Side-chain preferences of a nanobody modelled against a thioesterase-like protein

The starting design is a 126-residue nanobody directed at a fluoroacetyl-CoA-specific thioesterase-like domain-containing protein from Actinomycetota. Its CDR3 lies across a helix and a strand of the target, while its framework meets neighbouring loops. The structures and outcomes described here come from computation rather than from measurement.

Target sequence: MSLEPGLQGSVSTVVVADNTALAQGTGPVRSLSTPAMVVLMEKAALRAIADHLPEDRATVGTHLDVSHLAPTRVGMTIKASATLTAVEGRRLLFEVSTEDEAGVVGRGTHERVVIVLEAFEHKLRNR

Starting nanobody: DVQLVESGGGLVQAGGSLRVSCAASGRTFSIEAMGWFRQAPGKEREFVAAIDWKDGSTYYADSVKGRFTISRDSAKNTVYLQMNSLKPEDTAVYYCAADDYNMKIGGRPTGLFEYWGQGTQVTVSS

Computed backbone of the complex, before any changes:
Amino acid sequence: MSLEPGLQGSVSTVVVADNTALAQGTGPVRSLSTPAMVVLMEKAALRAIADHLPEDRATVGTHLDVSHLAPTRVGMTIKASATLTAVEGRRLLFEVSTEDEAGVVGRGTHERVVIVLEAFEHKLRNR
Amino acid sequence: DVQLVESGGGLVQAGGSLRVSCAASGRTFSIEAMGWFRQAPGKEREFVAAIDWKDGSTYYADSVKGRFTISRDSAKNTVYLQMNSLKPEDTAVYYCAADDYNMKIGGRPTGLFEYWGQGTQVTVSS
């Protein structure tokens, strides 16, 4: 296991109608929804650590503190980036951001916790 | 990385049929979803169809339901779009898309595909 601060990941997509605020019911405008931006940020964090976990481990999201600072139109490309900034036992802290062709779209922090998959699924079944 | 190459586009008369295909290469073991989008000149790229790579569930835009069929060949990492009863309105560049995470909202793909092909032209003449 090699989870160390400095790990980075990114993902990109082309904004389409289905991931707009209008389509997702989160607002009246045809621009990238905040939930969709957050999905991209989480995917970037997952990408940053994808090759650094044993097969019996995964992570679950536990915190998001983000700002959505600019709209992204349908047809634009948006890129989410994540950097692992701290490892505190099982707790992973990321800085996350998004940008499109016009500049910064969003930024903030995200936390994930390392779990043992089988133990987590057992706990979930008994909840 | 995943690379996508579309093929099979061309010119066809209204009412006719055409099949386009898309072959994936690279880190294909990570693919969780594949789909097709299209873009006519001066219009926005729009969703056409998608397939969940694990369970084979299919999703279609209302404008193509009953006329288009998406299918896959998992052994070849290839997705197909069979287009029947073609109309001039179906004229567009058809893009293959793939993603290594199959996120759905409201029971259908979110359209947050990371990998895109170069596109293949489909022209439907009247």

Numbering is sequential along each chain and follows no antibody scheme. The binder's Leu112 sits among target Asn19, Ala36, Val39 and Leu40, and its Asp99, Asp100 and Glu114 face the basic target residues Lys43 and Arg47. Each step mutates the parent, meaning the best binder so far.

The first step puts leucine in place of Gly111, whose backbone hydrogen-bonds to target Asn19, and glutamate in place of Tyr115, which grazes target Arg47. The predicted complex is about as tight as the parent's. Leu111 keeps the bond and reaches target Asp18, while Glu115 forms no salt bridge.

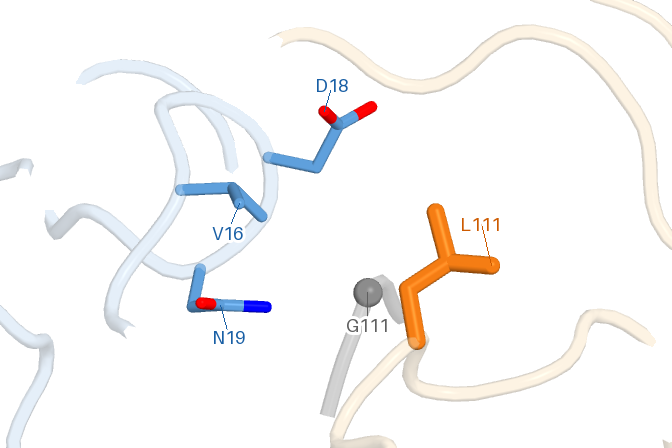
Leucine in place of Gly111 near target Asp18 and Asn19, with the old residue gray, the new one orange and target residues blue. Here and below, any dashes link polar atoms that lie close in one sampled model; only those that persist from model to model count as bonds in the text.

Next come glutamine in place of Asp99, which forms a salt bridge with target Lys43, and lysine in place of Tyr101, which rests on that same residue. With these mutations, predicted binding stays about level. Both contacts fade, but a new hydrogen bond from binder Tyr115 to target Arg47 may help compensate.

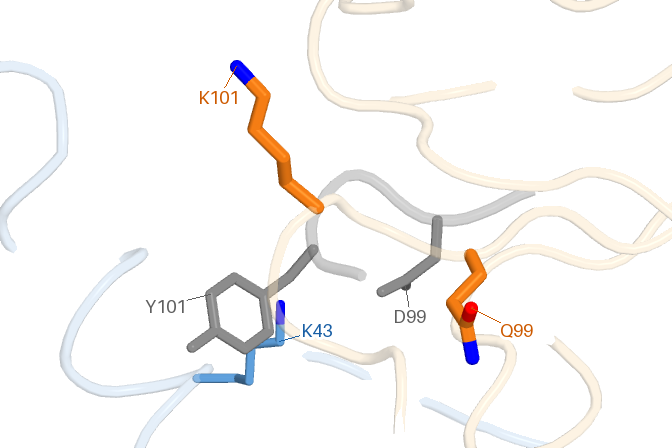
Glutamine in place of Asp99 and lysine in place of Tyr101, with target Lys43.

The third step puts leucine in place of Asp100 and glycine in place of Glu114. Both acids pair with target Arg47, and Glu114 also touches target Val11. On this prediction, binding would be stronger, and the variant becomes the parent. Neither new residue makes much contact, and binder Asp1 takes up the pairing with Arg47. The contacts do not readily explain the gain.

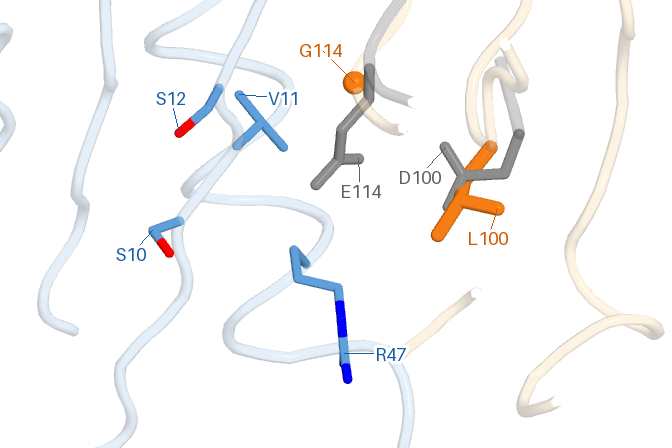
Leucine in place of Asp100 and glycine in place of Glu114, with target Val11, Ser12 and Arg47.

Leucine in place of Gly111, the partner of target Asn19, now accompanies glutamate in place of Gly114, which skims target Ser12. In the model, this variant binds about as favorably as the parent. Leu111 meets target Asp18 and Glu114 regains its former contacts, but binder Asp1 loses target Arg47, so one salt bridge seems merely to replace another.

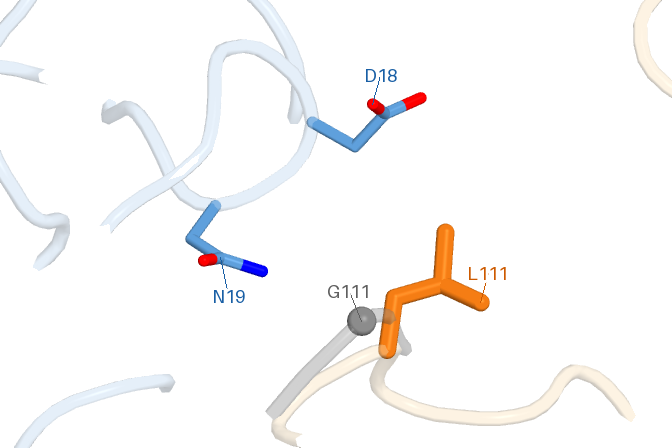
Leucine in place of Gly111, beside target Asp18 and Asn19.

The fifth step makes one mutation, leucine in place of Gly111, again beside target Asn19. The complex is predicted to be tighter, and the mutation is carried forward. Leu111 lies against target Asp18, while the backbone bond to Asn19 passes to binder Thr110. The leucine probably supplies packing that glycine cannot, a benefit Glu114 apparently offsets in the preceding step.

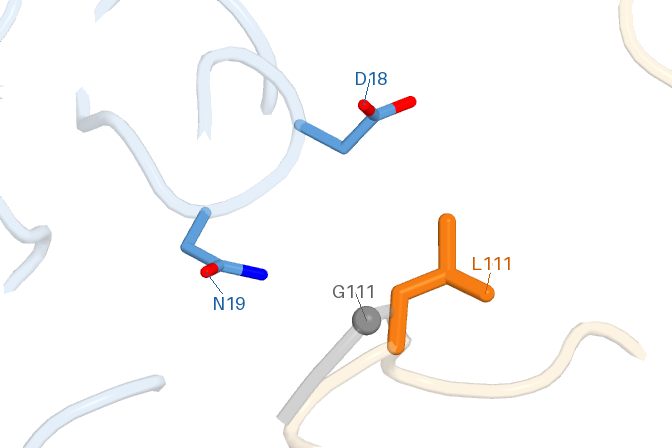
Leucine alone in place of Gly111, with target Asp18 and Asn19.

The sixth step puts leucine in place of Met103, which touches target Val39, Glu42 and Lys43, and phenylalanine in place of Leu112, which nestles against target Ala36, Val39 and Leu40. Predicted binding falls sharply, and the binder cannot be placed reliably. The ring may suit that nonpolar patch poorly, although either mutation could be responsible.

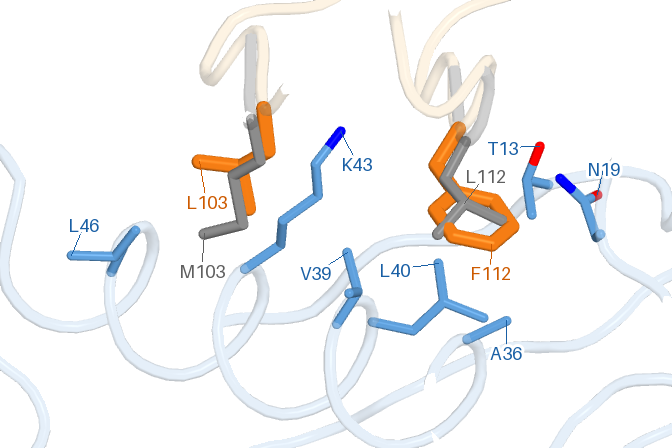
Leucine in place of Met103 and phenylalanine in place of Leu112, with target Ala36, Val39, Leu40 and Lys43.

Proline in place of Tyr101, which lies along target Lys43, Leu46 and Arg47, is then paired with lysine in place of Leu112 on the nonpolar patch. By this calculation, binding would be much weaker. No dependable arrangement emerges. Burying a charge is probably costly, and proline may disturb the backbone hydrogen bond between binder position 101 and target Lys43.

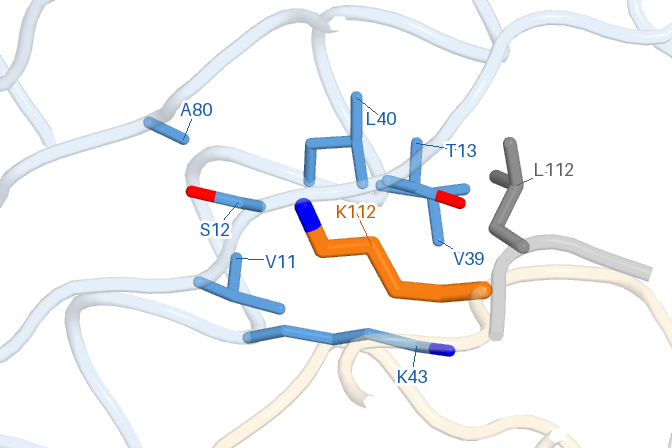
Lysine in place of Leu112, overlaid on the parent's pose near target Thr13, Val39 and Leu40.

The eighth step puts leucine in place of Tyr101 and arginine in place of Met103, both on the target helix, with asparagine in place of Phe113, whose backbone bonds to target Thr13. The modelled variant binds far less favorably, and its position is uncertain. Arginine near target Lys43 may be repelled, but the three effects cannot be separated.

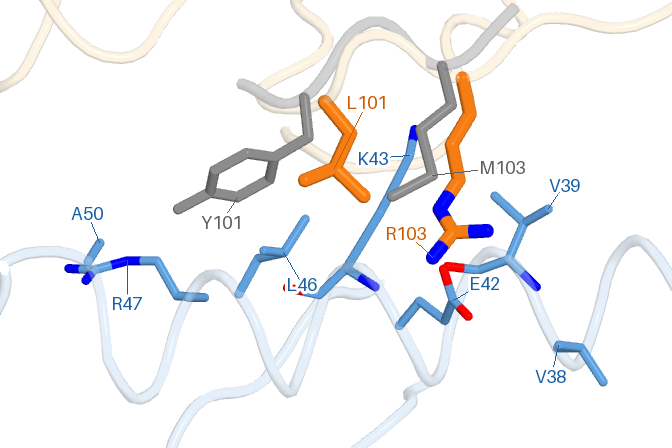
Leucine in place of Tyr101 and arginine in place of Met103, overlaid on the parent's pose near target Glu42, Lys43 and Leu46.

Glycine in place of Asp99 follows, at the salt bridge with target Lys43. The complex is predicted to be much looser, with no trustworthy geometry. Because the earlier glutamine variant loses this bridge at no net cost, charge may not be the whole explanation: glycine could also make CDR3 too flexible.

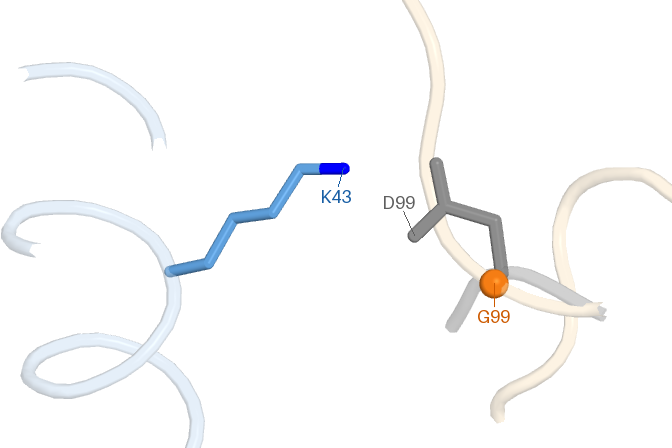
Glycine in place of Asp99, overlaid on the parent's pose beside target Lys43.

The tenth step puts serine in place of Phe113, the backbone partner of target Thr13. Expected binding drops steeply, and no clear binding mode remains. Serine could make the same backbone bond, so the aromatic ring may serve to hold the loop in shape.

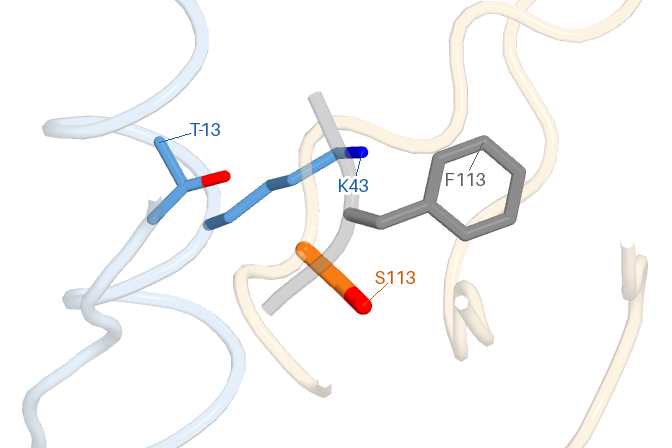
Serine in place of Phe113, with target Thr13 and Lys43.

Next, lysine in place of Arg27, a CDR1 residue that abuts target Arg47 and pairs with target Asp51, joins threonine in place of Tyr101 on the target helix. On this prediction, binding would be little different. Lys27 makes no lasting contact, while Thr101 keeps the backbone bond and still touches target Lys43 and Leu46, suggesting that a ring is dispensable there.

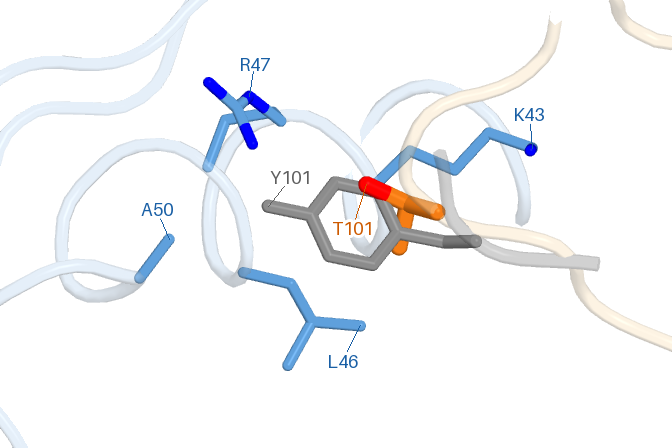
Threonine in place of Tyr101, with target Lys43, Leu46 and Arg47.

The twelfth step combines proline in place of Leu100, which has no stable contact, methionine in place of Tyr101 on the target helix, and glutamate in place of Gly114, which brushes target Val11 and Ser12. In the model, this variant binds far more favorably and becomes the parent. Met101 preserves the tyrosine's contacts, Glu114 pairs with target Arg47, and binder Arg45 and Phe47 gain backbone hydrogen bonds to target Ala17 and Asp18, respectively. Pro100 hardly reaches the target but may stiffen the loop. No single mutation can be credited.

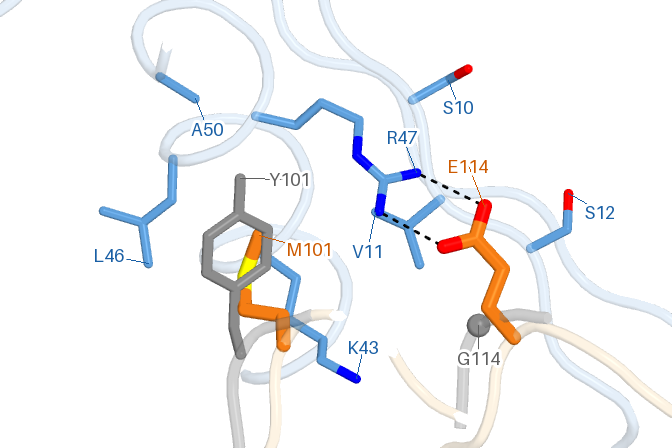
Methionine in place of Tyr101 and glutamate in place of Gly114, with target Val11, Lys43, Leu46 and Arg47.

Leucine in place of Pro100 and glutamate in place of Ile105, which lightly touch target Arg47 and Val39 respectively, now accompany phenylalanine in place of Leu112 on the nonpolar patch. The predicted complex is much looser and too uncertain for contacts to be assigned. Phe112 is again a possible cause, though not isolated here.

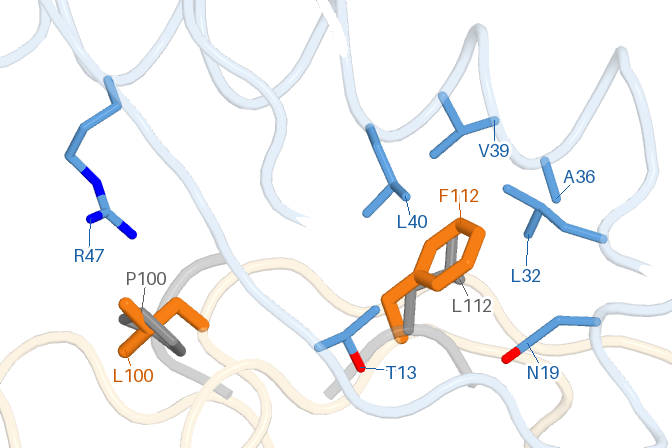
Leucine in place of Pro100 and phenylalanine in place of Leu112, with target Ala36, Val39, Leu40 and Arg47.

The fourteenth step puts aspartate in place of Pro100, near target Arg47, and methionine in place of Leu112 on the patch. Computed binding goes down markedly. Asp100 pairs with Arg47, and Met112 keeps the nonpolar contacts while exchanging target Asn19 for Thr13. The loss of proline's rigidity or of leucine's branched shape may outweigh the added bridge.

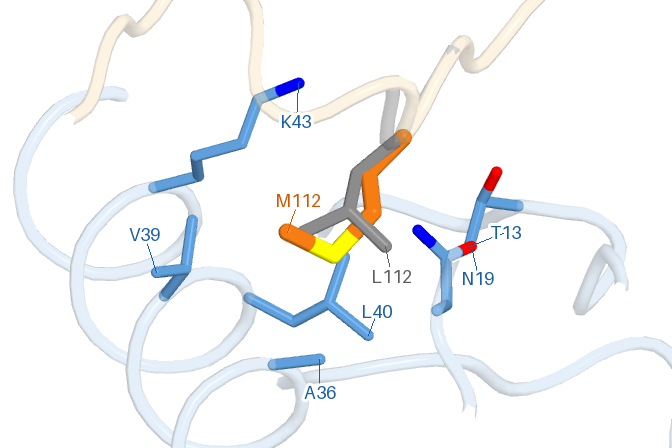
Methionine in place of Leu112, with target Thr13, Ala36, Val39 and Leu40.

Phenylalanine in place of Leu112 is then tried alone, where the leucine contacts target Asn19, Ala36, Val39 and Leu40. On this prediction, binding would be far weaker. The ring touches the same residues, so the difference probably lies in how well its shape fits.

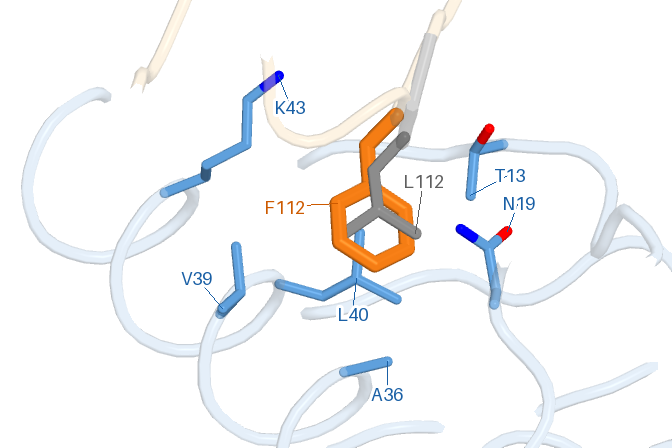
Phenylalanine in place of Leu112, with target Asn19, Ala36, Val39 and Leu40.

The sixteenth step puts glutamate in place of Met101, which lines target Lys43, Leu46 and Arg47, and tyrosine in place of Phe113, bonded to target Thr13. The modelled variant binds much less favorably. Tyr113 keeps its bond, whereas Glu101 trades its packing and backbone bond for salt bridges to Lys43 and Arg47. That may be a poor exchange, although the tyrosine's hydroxyl could also contribute.

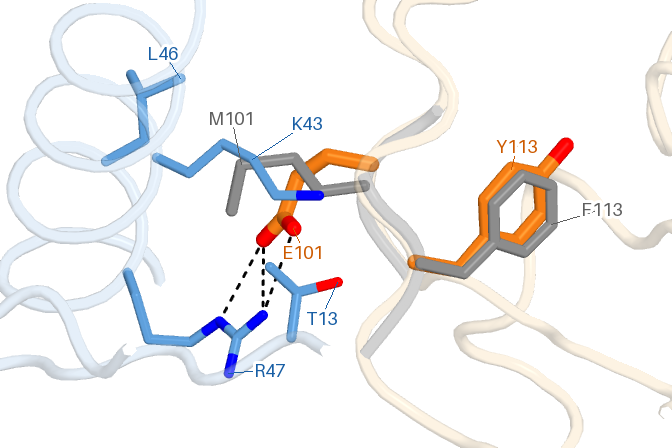
Glutamate in place of Met101 and tyrosine in place of Phe113, with target Thr13, Lys43, Leu46 and Arg47.

Tyrosine in place of Met103 alters a residue resting on target Lys43. The complex is predicted to be looser. Tyr103 touches target Val39, Glu42 and Lys43 and hydrogen-bonds to Glu42, so the contacts leave the loss unexplained.

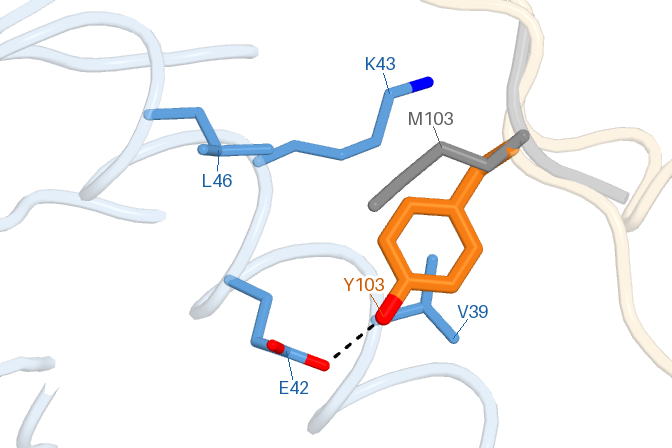
Tyrosine in place of Met103, with target Val39, Glu42 and Lys43.

The eighteenth step puts glycine in place of Leu111, which leans on target Asp18. Predicted binding falls a long way. Gly111 only skims the target, and binder Met101 loses its backbone bond to target Lys43, suggesting that the leucine helps seat the whole loop.

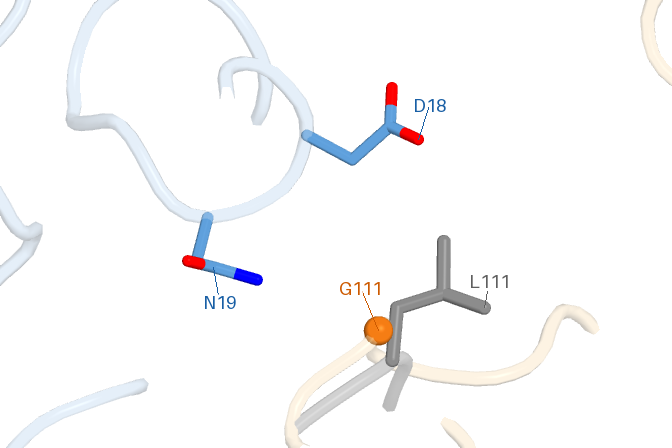
Glycine in place of Leu111, with target Asp18 and Asn19.

The best design is therefore that of the twelfth step, with proline in place of Asp100, methionine in place of Tyr101 and leucine in place of Gly111. Its interface is confidently modelled, and it is predicted to bind far better than the starting nanobody.

Final nanobody: DVQLVESGGGLVQAGGSLRVSCAASGRTFSIEAMGWFRQAPGKEREFVAAIDWKDGSTYYADSVKGRFTISRDSAKNTVYLQMNSLKPEDTAVYYCAADPMNMKIGGRPTLLFEYWGQGTQVTVSS

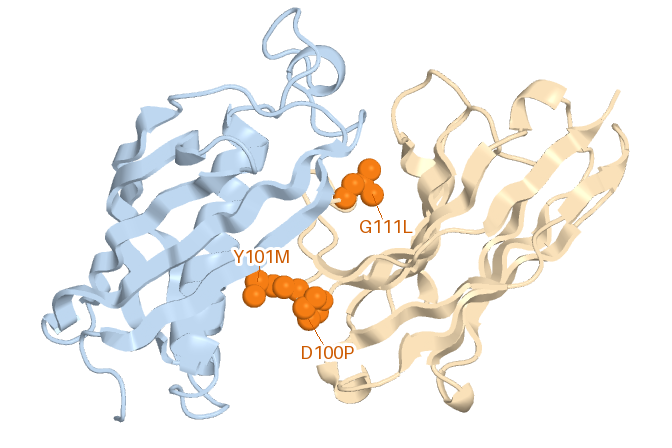
The whole final complex, with the target pale blue, the binder pale orange and side chains that differ from the start as orange spheres.

For this target, the predictions favor leucine at binder position 112 on the nonpolar helical patch, and leucine rather than glycine at 111 against target Asp18. They favor Pro100, Met101 and Glu114 as a set, with an uncharged side chain at 101 lying along the helix, and they support retaining Asp99, Met103 and Phe113. The unmutated framework completes the interface, with binder Phe37 and Trp116 on target Val16 and binder Glu44 paired with target Arg30. The predictions disfavor glycine at 99, serine at 113, phenylalanine at 112 and tyrosine at 103, and every variant lacking Leu112 fares much worse. Although the target helix offers basic residues, extra salt bridges do not reliably improve predicted binding, and side-chain fit and loop shape appear to matter more.